# Fitting a helical minibinder to DhaL

How do you bind a surface that is both greasy and charged? This site on DhaL, a dihydroxyacetone kinase subunit from a Sebaldella bacterium, mixes methionines and threonines with lysines and arginines. A binder must cover the nonpolar atoms without stranding polar groups away from water or a partner.

Target sequence: MNEINETFLELLEKISDAIIENESMLTELDRKIGDSDHGINMKRGFEAVKKEIDTYKDIPISDILTKCAMTLITNVGGASGPLYGTAFMKAGMELKGKSNEEVLQNEVLYEAFSAAVKGVKDRGKAEIGDKTMIDVLEPVMEEFGKFQNCKDKRQIMEHLEEVGREKLEYTKMIAAKKGRASYLGERSIGTEDPGACSSYIILKTIKDNLK

Starting minibinder, 74 residues: MSRKKLERKFRKIDRIINEYEGDSNEDLRPLFPFVMNNKDKLTDKQLRRMYDFIVDLAKEDLGIDIEEELEEAD

Here is the predicted structure of the unmutated complex.
């Protein structure tokens, strides 16, 4: 197995573990403004991904991402299944035909991330300020776009994680305009958005496990 | 919806999607082989989630109301 693939699969396992470990916290956020199942749904999806990781050896990273997408679609319930499924699917399709070395290039990663964000925006019909995962993902993507000439991936990821944390906290200050939380109106203020939080956990895990 | 009816709908969906030309249906095309290759491993609920995803994606990417197309094909 190629070292780049091995490193990617280790990261995917770390992401899965982080989501699973944070099930209770994500579900508690969702209890306050949603239907109390975000953490449960995400845990179920990433447990299924984790069980399949050994089958991903020796296949292209694009295929790993699309297989993850299908596993998440079928195992994550609620709105998060289709949204995260779309993110992984669009990123995977953008990497189709890329070598492992090409996937490490910032421009290639940016294009894949941008496709994922666009897909989530289209499916969720969300914009900045609606109190969704987009409030983390889109600003992080835009900041990554500014670092395409930077070779220091650790410096990049430290900055992106900082932006993601700030934008997650911002979701606490706004009223939801999408999803079940929108029925609460201003009563949704004061709680971080659960989908934004799970997106931030993924981002933080990537930053914490760079090699 | 019964498992048999759902599987029949997947076969019709594959035909409908393959009638579309160009790149706009590329995200949809691998979904049918995934379903058929894994159907014995998927629960009825997992199959329904994939069906709902395909219906929504076709509407978003192609502007197609798959459920309306399926009713006309029956």
């Amino acid at each position: 197995m190629n070292e780049i693939n091995e490193t990617f699969l280790e990261l995917l396992e770390k992401i899965s573990d982080a989501i699973i470990e944070n099930e209770s916290m994500l579900t508690e956020l969702d209890r306050k403004i949603g239907d109390s199942d975000h953490g449960i749904n995400m845990k179920r999806g990433f447990e299924a991904v984790k069980k399949e990781i050994d089958t991903y050896k020796d296949i292209p990273i694009s295929d790993i991402l699309t297989k993850c997408a299908m596993t998440l679609i079928t195992n994550v319930g609620g709105a998060s299944g289709p949204l995260y499924g779309t993110a992984f699917m669009k990123a995977g399709m953008e990497l189709k035909g890329k070598s492992n070395e090409e996937v490490l290039q910032n421009e290639v990663l940016y294009e894949a991330f941008s496709a994922a964000v666009k897909g989530v925006k289209d499916r969720g019909k969300a914009e900045i300020g609606d109190k969704t995962m987009i409030d983390v993902l889109e600003p992080v993507m835009e900041e990554f776009g500014k670092f395409q000439n930077c070779k220091d991936k650790r410096q990049i990821m430290e900055h992106l994680e900082e932006v993601g944390r700030e934008k997650l906290e911002y979701t606490k200050m706004i009223a939801a305009k999408k999803g079940r939380a929108s029925y609460l109106g201003e009563r949704s203020i004061g709680t971080e958005d659960p989908g934004a939080c799970s997106s931030y956990i993924i981002l933080k895990t990537i930053k914490d496990n760079l090699k | 919806m019964s498992r048999k009816k759902l599987e029949r709908k997947f076969r019709k969906i594959d035909r409908i999607i393959n009638e579309y030309e160009g790149d706009s249906n590329e995200d949809l095309r691998p979904l049918f082989p995934f379903v058929m290759n894994n159907k014995d491993k998927l629960t009825d609920k997992q199959l329904r989630r994939m069906y709902d995803f395909i219906v929504d994606l076709a509407k978003e990417d192609l502007g197609i109301d798959i459920e309306e197309e399926l009713e006309e094909a029956d």

Every structure and binding outcome here is a computer prediction, with no laboratory measurement behind it.

The binder initially docks through its second and third helices. Its Leu31, Phe34, Met50 and Phe53 make nonpolar contacts, Gln46 and Arg49 form hydrogen bonds, and its acidic residues pair with target Lys90 and Arg123. Each design applies script-chosen mutations to the current lead, the best design so far.

## Design 1

L31T + Q46A + E60D leaves predicted affinity about the same. Binder Thr31 still meets target Met70, and the shorter Asp60 keeps the salt bridge to target Arg123. Ala46 cannot hydrogen bond to target Asn75 as glutamine does, which suggests that bond is dispensable here. The starting design remains the current lead.

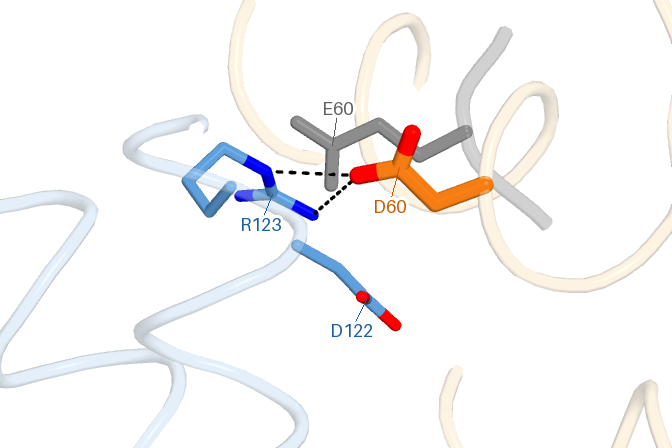
E60D, with the old side chain in gray, the new one in orange, and target Asp122 and Arg123 in blue. In every panel, a dashed line is a polar contact in that particular model; the text counts only contacts that most of the models share.

## Design 2

With P30A + R49Y + E60D, predicted affinity holds steady. Binder Tyr49 rests against target Thr74 but loses arginine's hydrogen bond to its backbone. Relieving repulsion from target Arg44 may compensate, as may new contacts from Ala30 to target Met93 and Asp60 to target Lys125. Nothing is carried forward.

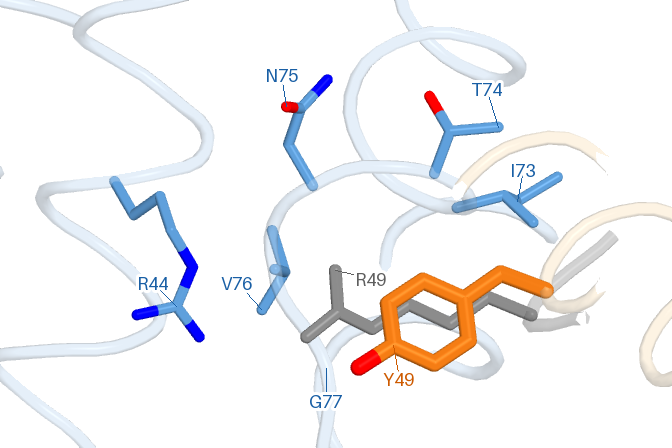
R49Y beside target Arg44, Thr74 and Asn75.

## Design 3

D27E + L57R + E60W is predicted to bind about as tightly as the current lead, and is not kept. Binder Glu27 preserves the salt bridge to target Lys90 and also reaches Met93. That may offset Arg57 bringing positive charge near the same lysine and Trp60 losing hold of target Arg123.

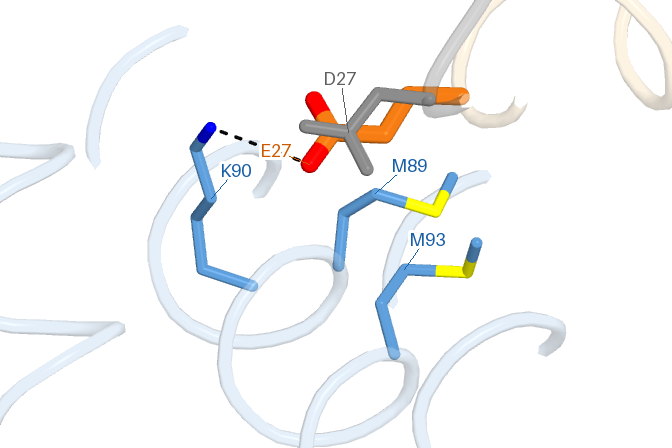
D27E with target Met89, Lys90 and Met93.

## Design 4

Predicted affinity decreases sharply with D27Y + P30A + F53L, and no reliable bound structure emerges. Tyrosine cannot reproduce binder Asp27's salt bridge, and leucine offers less surface than Phe53 to target Ile73, Pro82 and Arg123. Either loss could contribute.

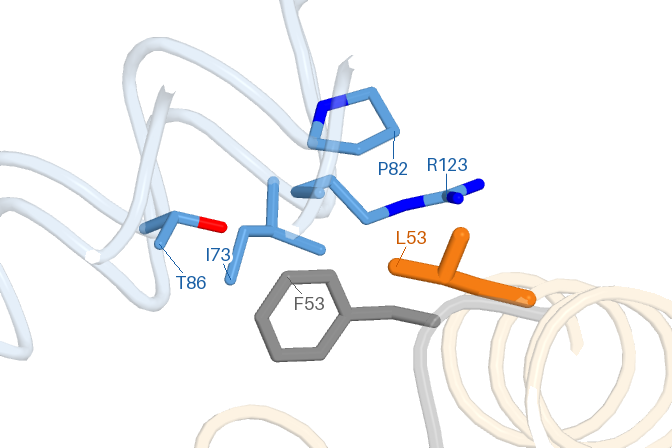
F53L among target Ile73, Pro82, Thr86 and Arg123.

## Design 5

D23P + D27A + D56E is a better predicted binder and becomes the current lead. Surprisingly, the salt bridges from binder positions 27 and 56 disappear: Ala27 only grazes target Met89 and Met93, and Glu56 brushes target Arg123. Position 23 has no lasting contact before or after. The contacts do not explain this gain.

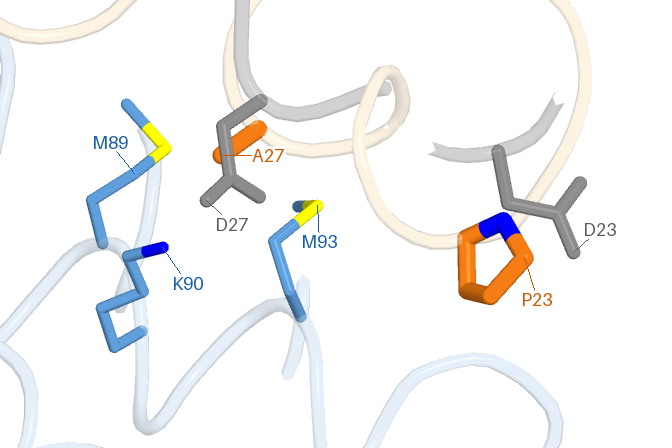
D27A and D23P, shown with target Met89, Lys90 and Met93.

## Design 6

With P30L + L31M + E60L, predicted affinity increases, and all three mutations are kept. Binder Leu30 settles against target Thr66, whereas proline only skims Met70. Position 31 switches from target Met70 to Met89, and Ala27 now sits against target Met93. Leu60 trades a salt bridge for packing against target Asp122 and Arg123. Even charged residues have carbon-rich stems, so broader nonpolar coverage plausibly explains the joint gain.

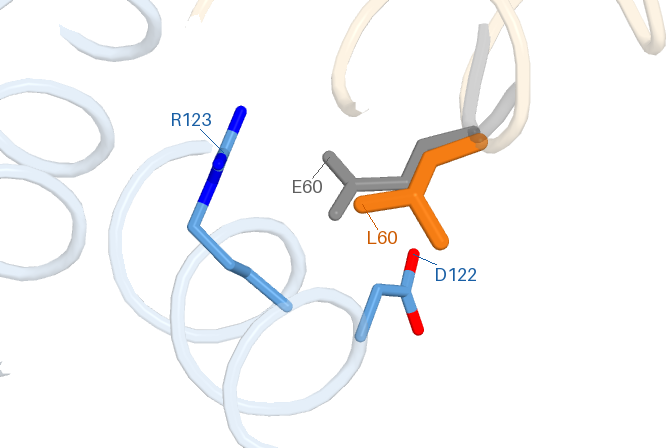
E60L next to target Asp122 and Arg123.

## Design 7

Q46T + R49Q + D61W is predicted to bind much more weakly, and its placement is uncertain. The original binder residues hydrogen bond to target Asn75 and Thr74 and form a salt bridge with Lys90. Disturbing these polar links together may be too costly.

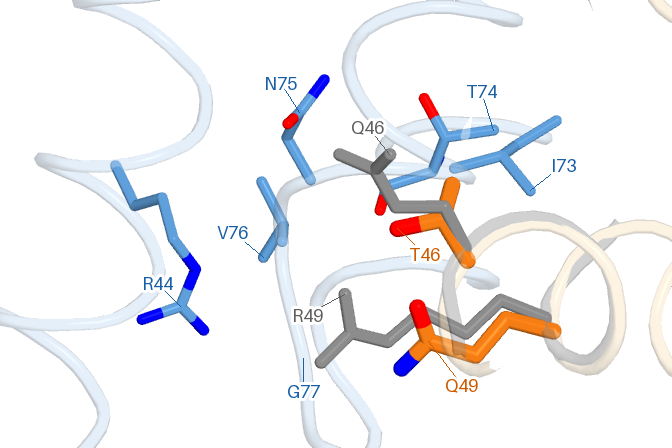
R49Q and Q46T laid onto the earlier design's pose, near target Arg44, Thr74 and Asn75.

## Design 8

For L42V + D61Y, predicted affinity is far lower, with no dependable pose to inspect. Binder Leu42 lies in a loop and hardly reaches target Thr74, while Asp61 pairs with target Lys90. Losing that charge pair is the likelier cause, although the loop mutation could affect the fold.

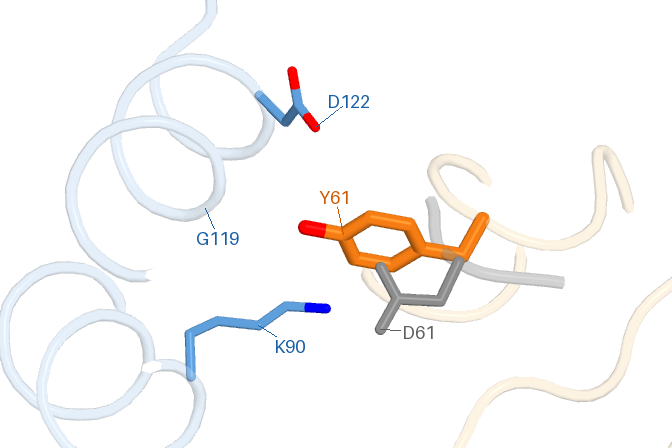
D61Y with target Lys90, Gly119 and Asp122.

## Design 9

L30N + Q46G + E56R makes a poorer predicted binder. Binder Asn30 gains hydrogen bonds to target Thr66 and Lys96, but Gly46 loses the one to target Asn75 and may loosen its helix. Arg56 bonds to the backbone of target Arg123 while binder Phe53 stops doing so, and it brings positive charge near target Lys125. The new bonds apparently cannot cover these costs.

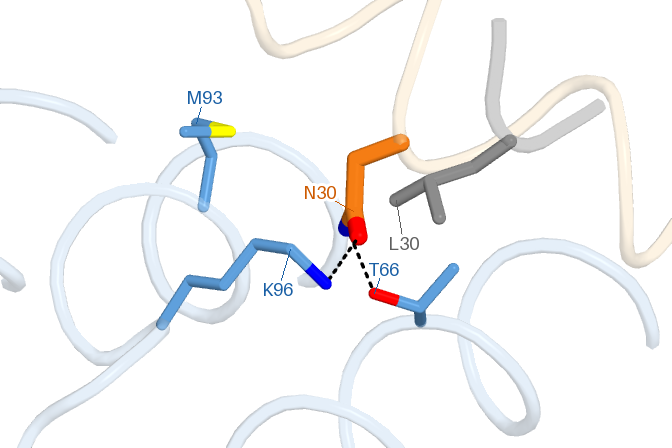
L30N near target Thr66, Met93 and Lys96, with the old binder laid onto the new pose.

## Design 10

L42M + L60F + D61A brings a large decrease in predicted affinity. Binder position 42 stays peripheral, Phe60 retains target Asp122 but lets go of Arg123, and Ala61 loses the salt bridge to target Lys90. Binder Ala27 and Phe53 also shed some packing. Suspicion again falls partly on removing Asp61.

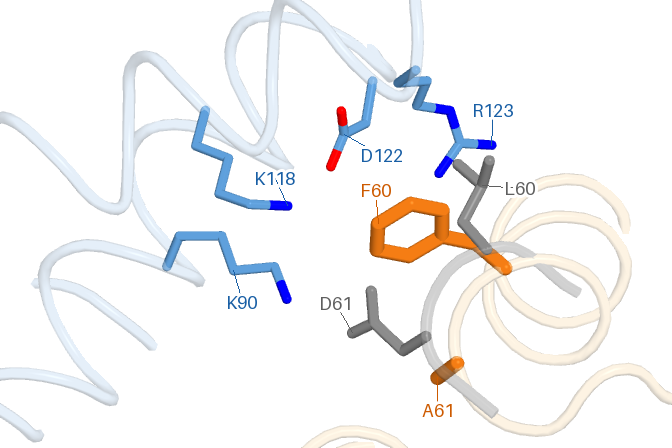
L60F and D61A with target Lys90, Lys118, Asp122 and Arg123.

## Design 11

P33K + F34W is predicted to bind more tightly and takes over as the current lead. Binder Phe34 covers target Met70, and tryptophan's larger ring extends that coverage to Thr74. Position 33 makes no stable contact either way, so Trp34 is the likelier contributor, though it is not tested alone.

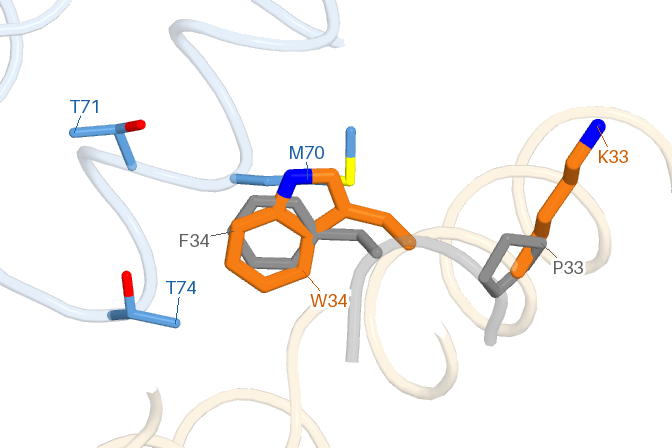
F34W and P33K, shown with target Met70, Thr71 and Thr74.

## Design 12

After K5S + L57F, predicted affinity is essentially unchanged, so neither is kept. Binder position 5, on the first helix, does not engage the target. Phe57, like leucine, only skims target Lys90 and Arg123, and its extra bulk adds just a glancing contact with Met89.

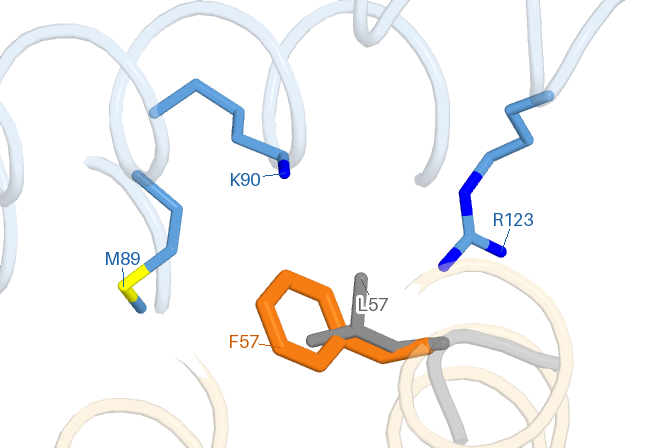
L57F near target Met89, Lys90 and Arg123.

## Design 13

M31Q + R49F + L60M is a far poorer predicted binder, without a trustworthy pose. Glutamine puts a polar amide where binder Met31 meets target Met89, and phenylalanine cannot supply Arg49's hydrogen bond. Design 2 tolerates losing that bond, so altered packing at positions 31 or 60 may share the blame.

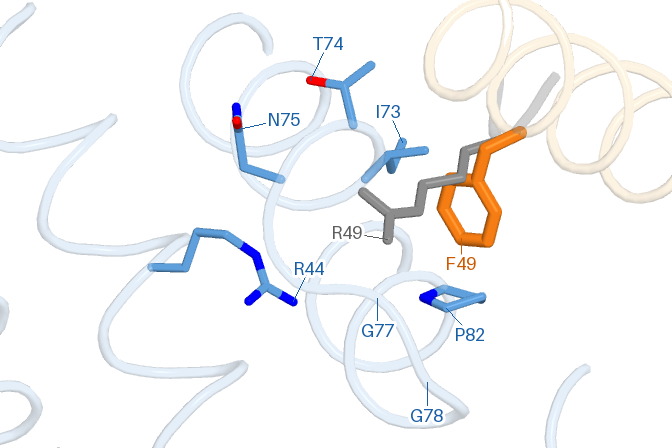
R49F laid onto the earlier design's pose, near target Arg44, Ile73 and Thr74.

## Design 14

With L30S + R49K + D61E, predicted affinity is lower. Binder Glu61 keeps the salt bridge to target Lys90, but small, polar Ser30 gives up leucine's packing against target Thr66 and Met89. Lys49 retains the charge of arginine without its hydrogen bond to target Thr74. These losses probably add up.

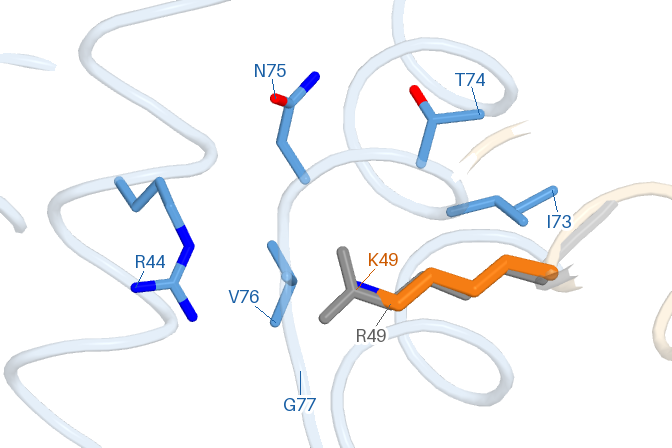
R49K beside target Arg44, Thr74 and Asn75.

## Design 15

Q46M + F53V + D61E is predicted to bind more weakly. Binder Val53 still touches target Ile73 and Pro82 but loses Gly85, Thr86 and Arg123, suggesting it is too small to replace the ring. Met46 also drops the hydrogen bond to target Asn75, and Leu60 parts from target Arg123, while Glu61 maintains its salt bridge.

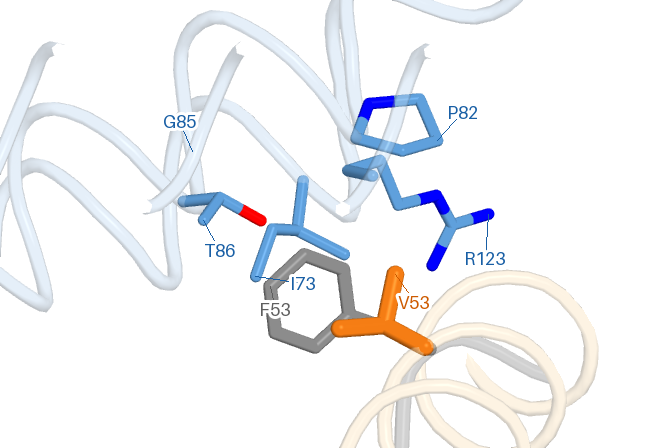
F53V among target Ile73, Pro82, Gly85, Thr86 and Arg123.

## Design 16

K12R + E19K has no appreciable effect on predicted affinity, and the current lead stands. Both positions lie on the binder's first helix without persistent target contacts, which probably explains why even a charge reversal is tolerated.

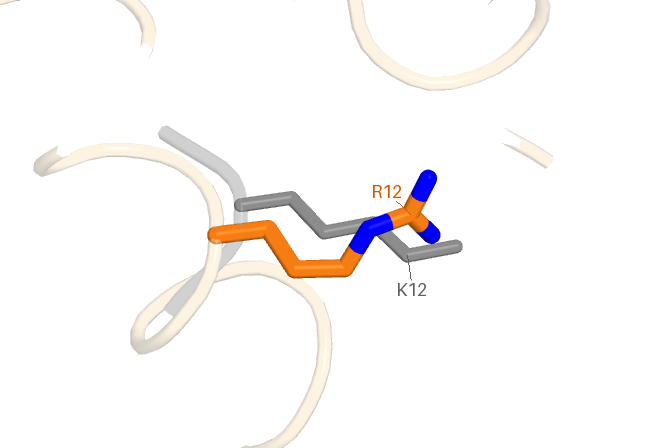
K12R, with no target residue close enough to draw.

## Design 17

For M50W + L57K + D61A, predicted affinity is much lower, and the binder cannot be placed with confidence. Rigid tryptophan may not fit where flexible Met50 nestles among target Met70, Ile73 and Thr74. The other mutations add a positive charge and remove a negative one near target Lys90, which is probably unfavorable too.

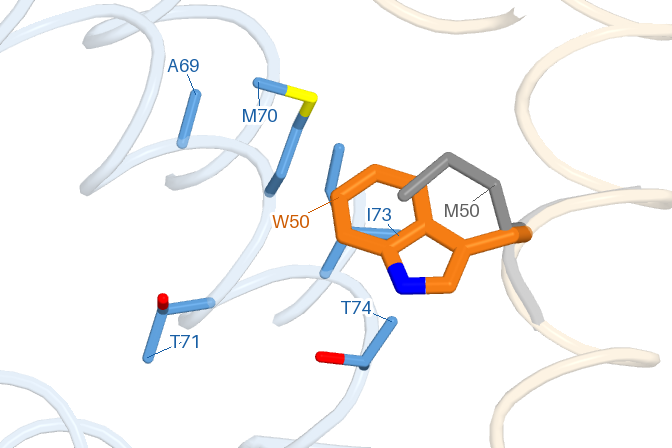
M50W laid onto the earlier design's pose, near target Met70, Ile73 and Thr74.

## Design 18

With A27V + Q46I + L57I, predicted affinity decreases steeply. The binder shifts: Val27 keeps target Met93 but loses Met89, while Ile57 meets both. Ile46 cannot hydrogen bond to target Asn75, and binder Arg49 moves from target Thr74 to the Ile73 backbone. All three new side chains branch close to the backbone, which may suit these helices poorly.

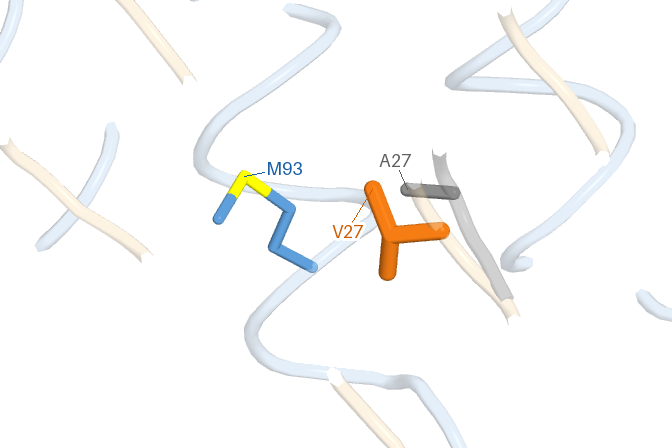
A27V near target Met93, with the old binder laid onto the new pose.

## What this target wants

Design 11 is the best overall, with predicted affinity far higher than at the start. It carries D23P + D27A + P30L + L31M + P33K + F34W + D56E + E60L.

Final sequence: MSRKKLERKFRKIDRIINEYEGPSNEALRLMFKWVMNNKDKLTDKQLRRMYDFIVELAKLDLGIDIEEELEEAD

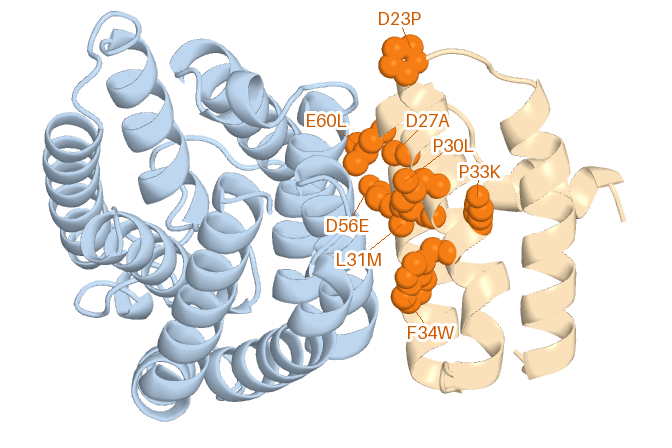
The final complex, with the target pale blue, the binder pale orange and side chains that differ from the start as orange spheres.

The predictions favor a nonpolar face on the binder's second helix: small Ala27 against target Met89 and Met93, Leu30 and Met31 around target Met89, and broad Trp34 across target Met70 and Thr74. On the third helix, they favor flexible Met50 by target Ile73, aromatic Phe53 reaching from target Pro82 to Arg123, and Leu60 along target Asp122 and Arg123.

Around this core, the favored polar links join binder Asp61 to target Lys90, Arg49 to the target Thr74 backbone, and Gln46 to target Asn75. Each hydrogen bond is expendable in one early design, whereas every design without an acid at position 61 is a far poorer predicted binder.

The predictions argue against removing that acid, shrinking Phe53, enlarging Met50 or making the finished nonpolar face polar. Because the mutations come in groups, each of these preferences remains an inference.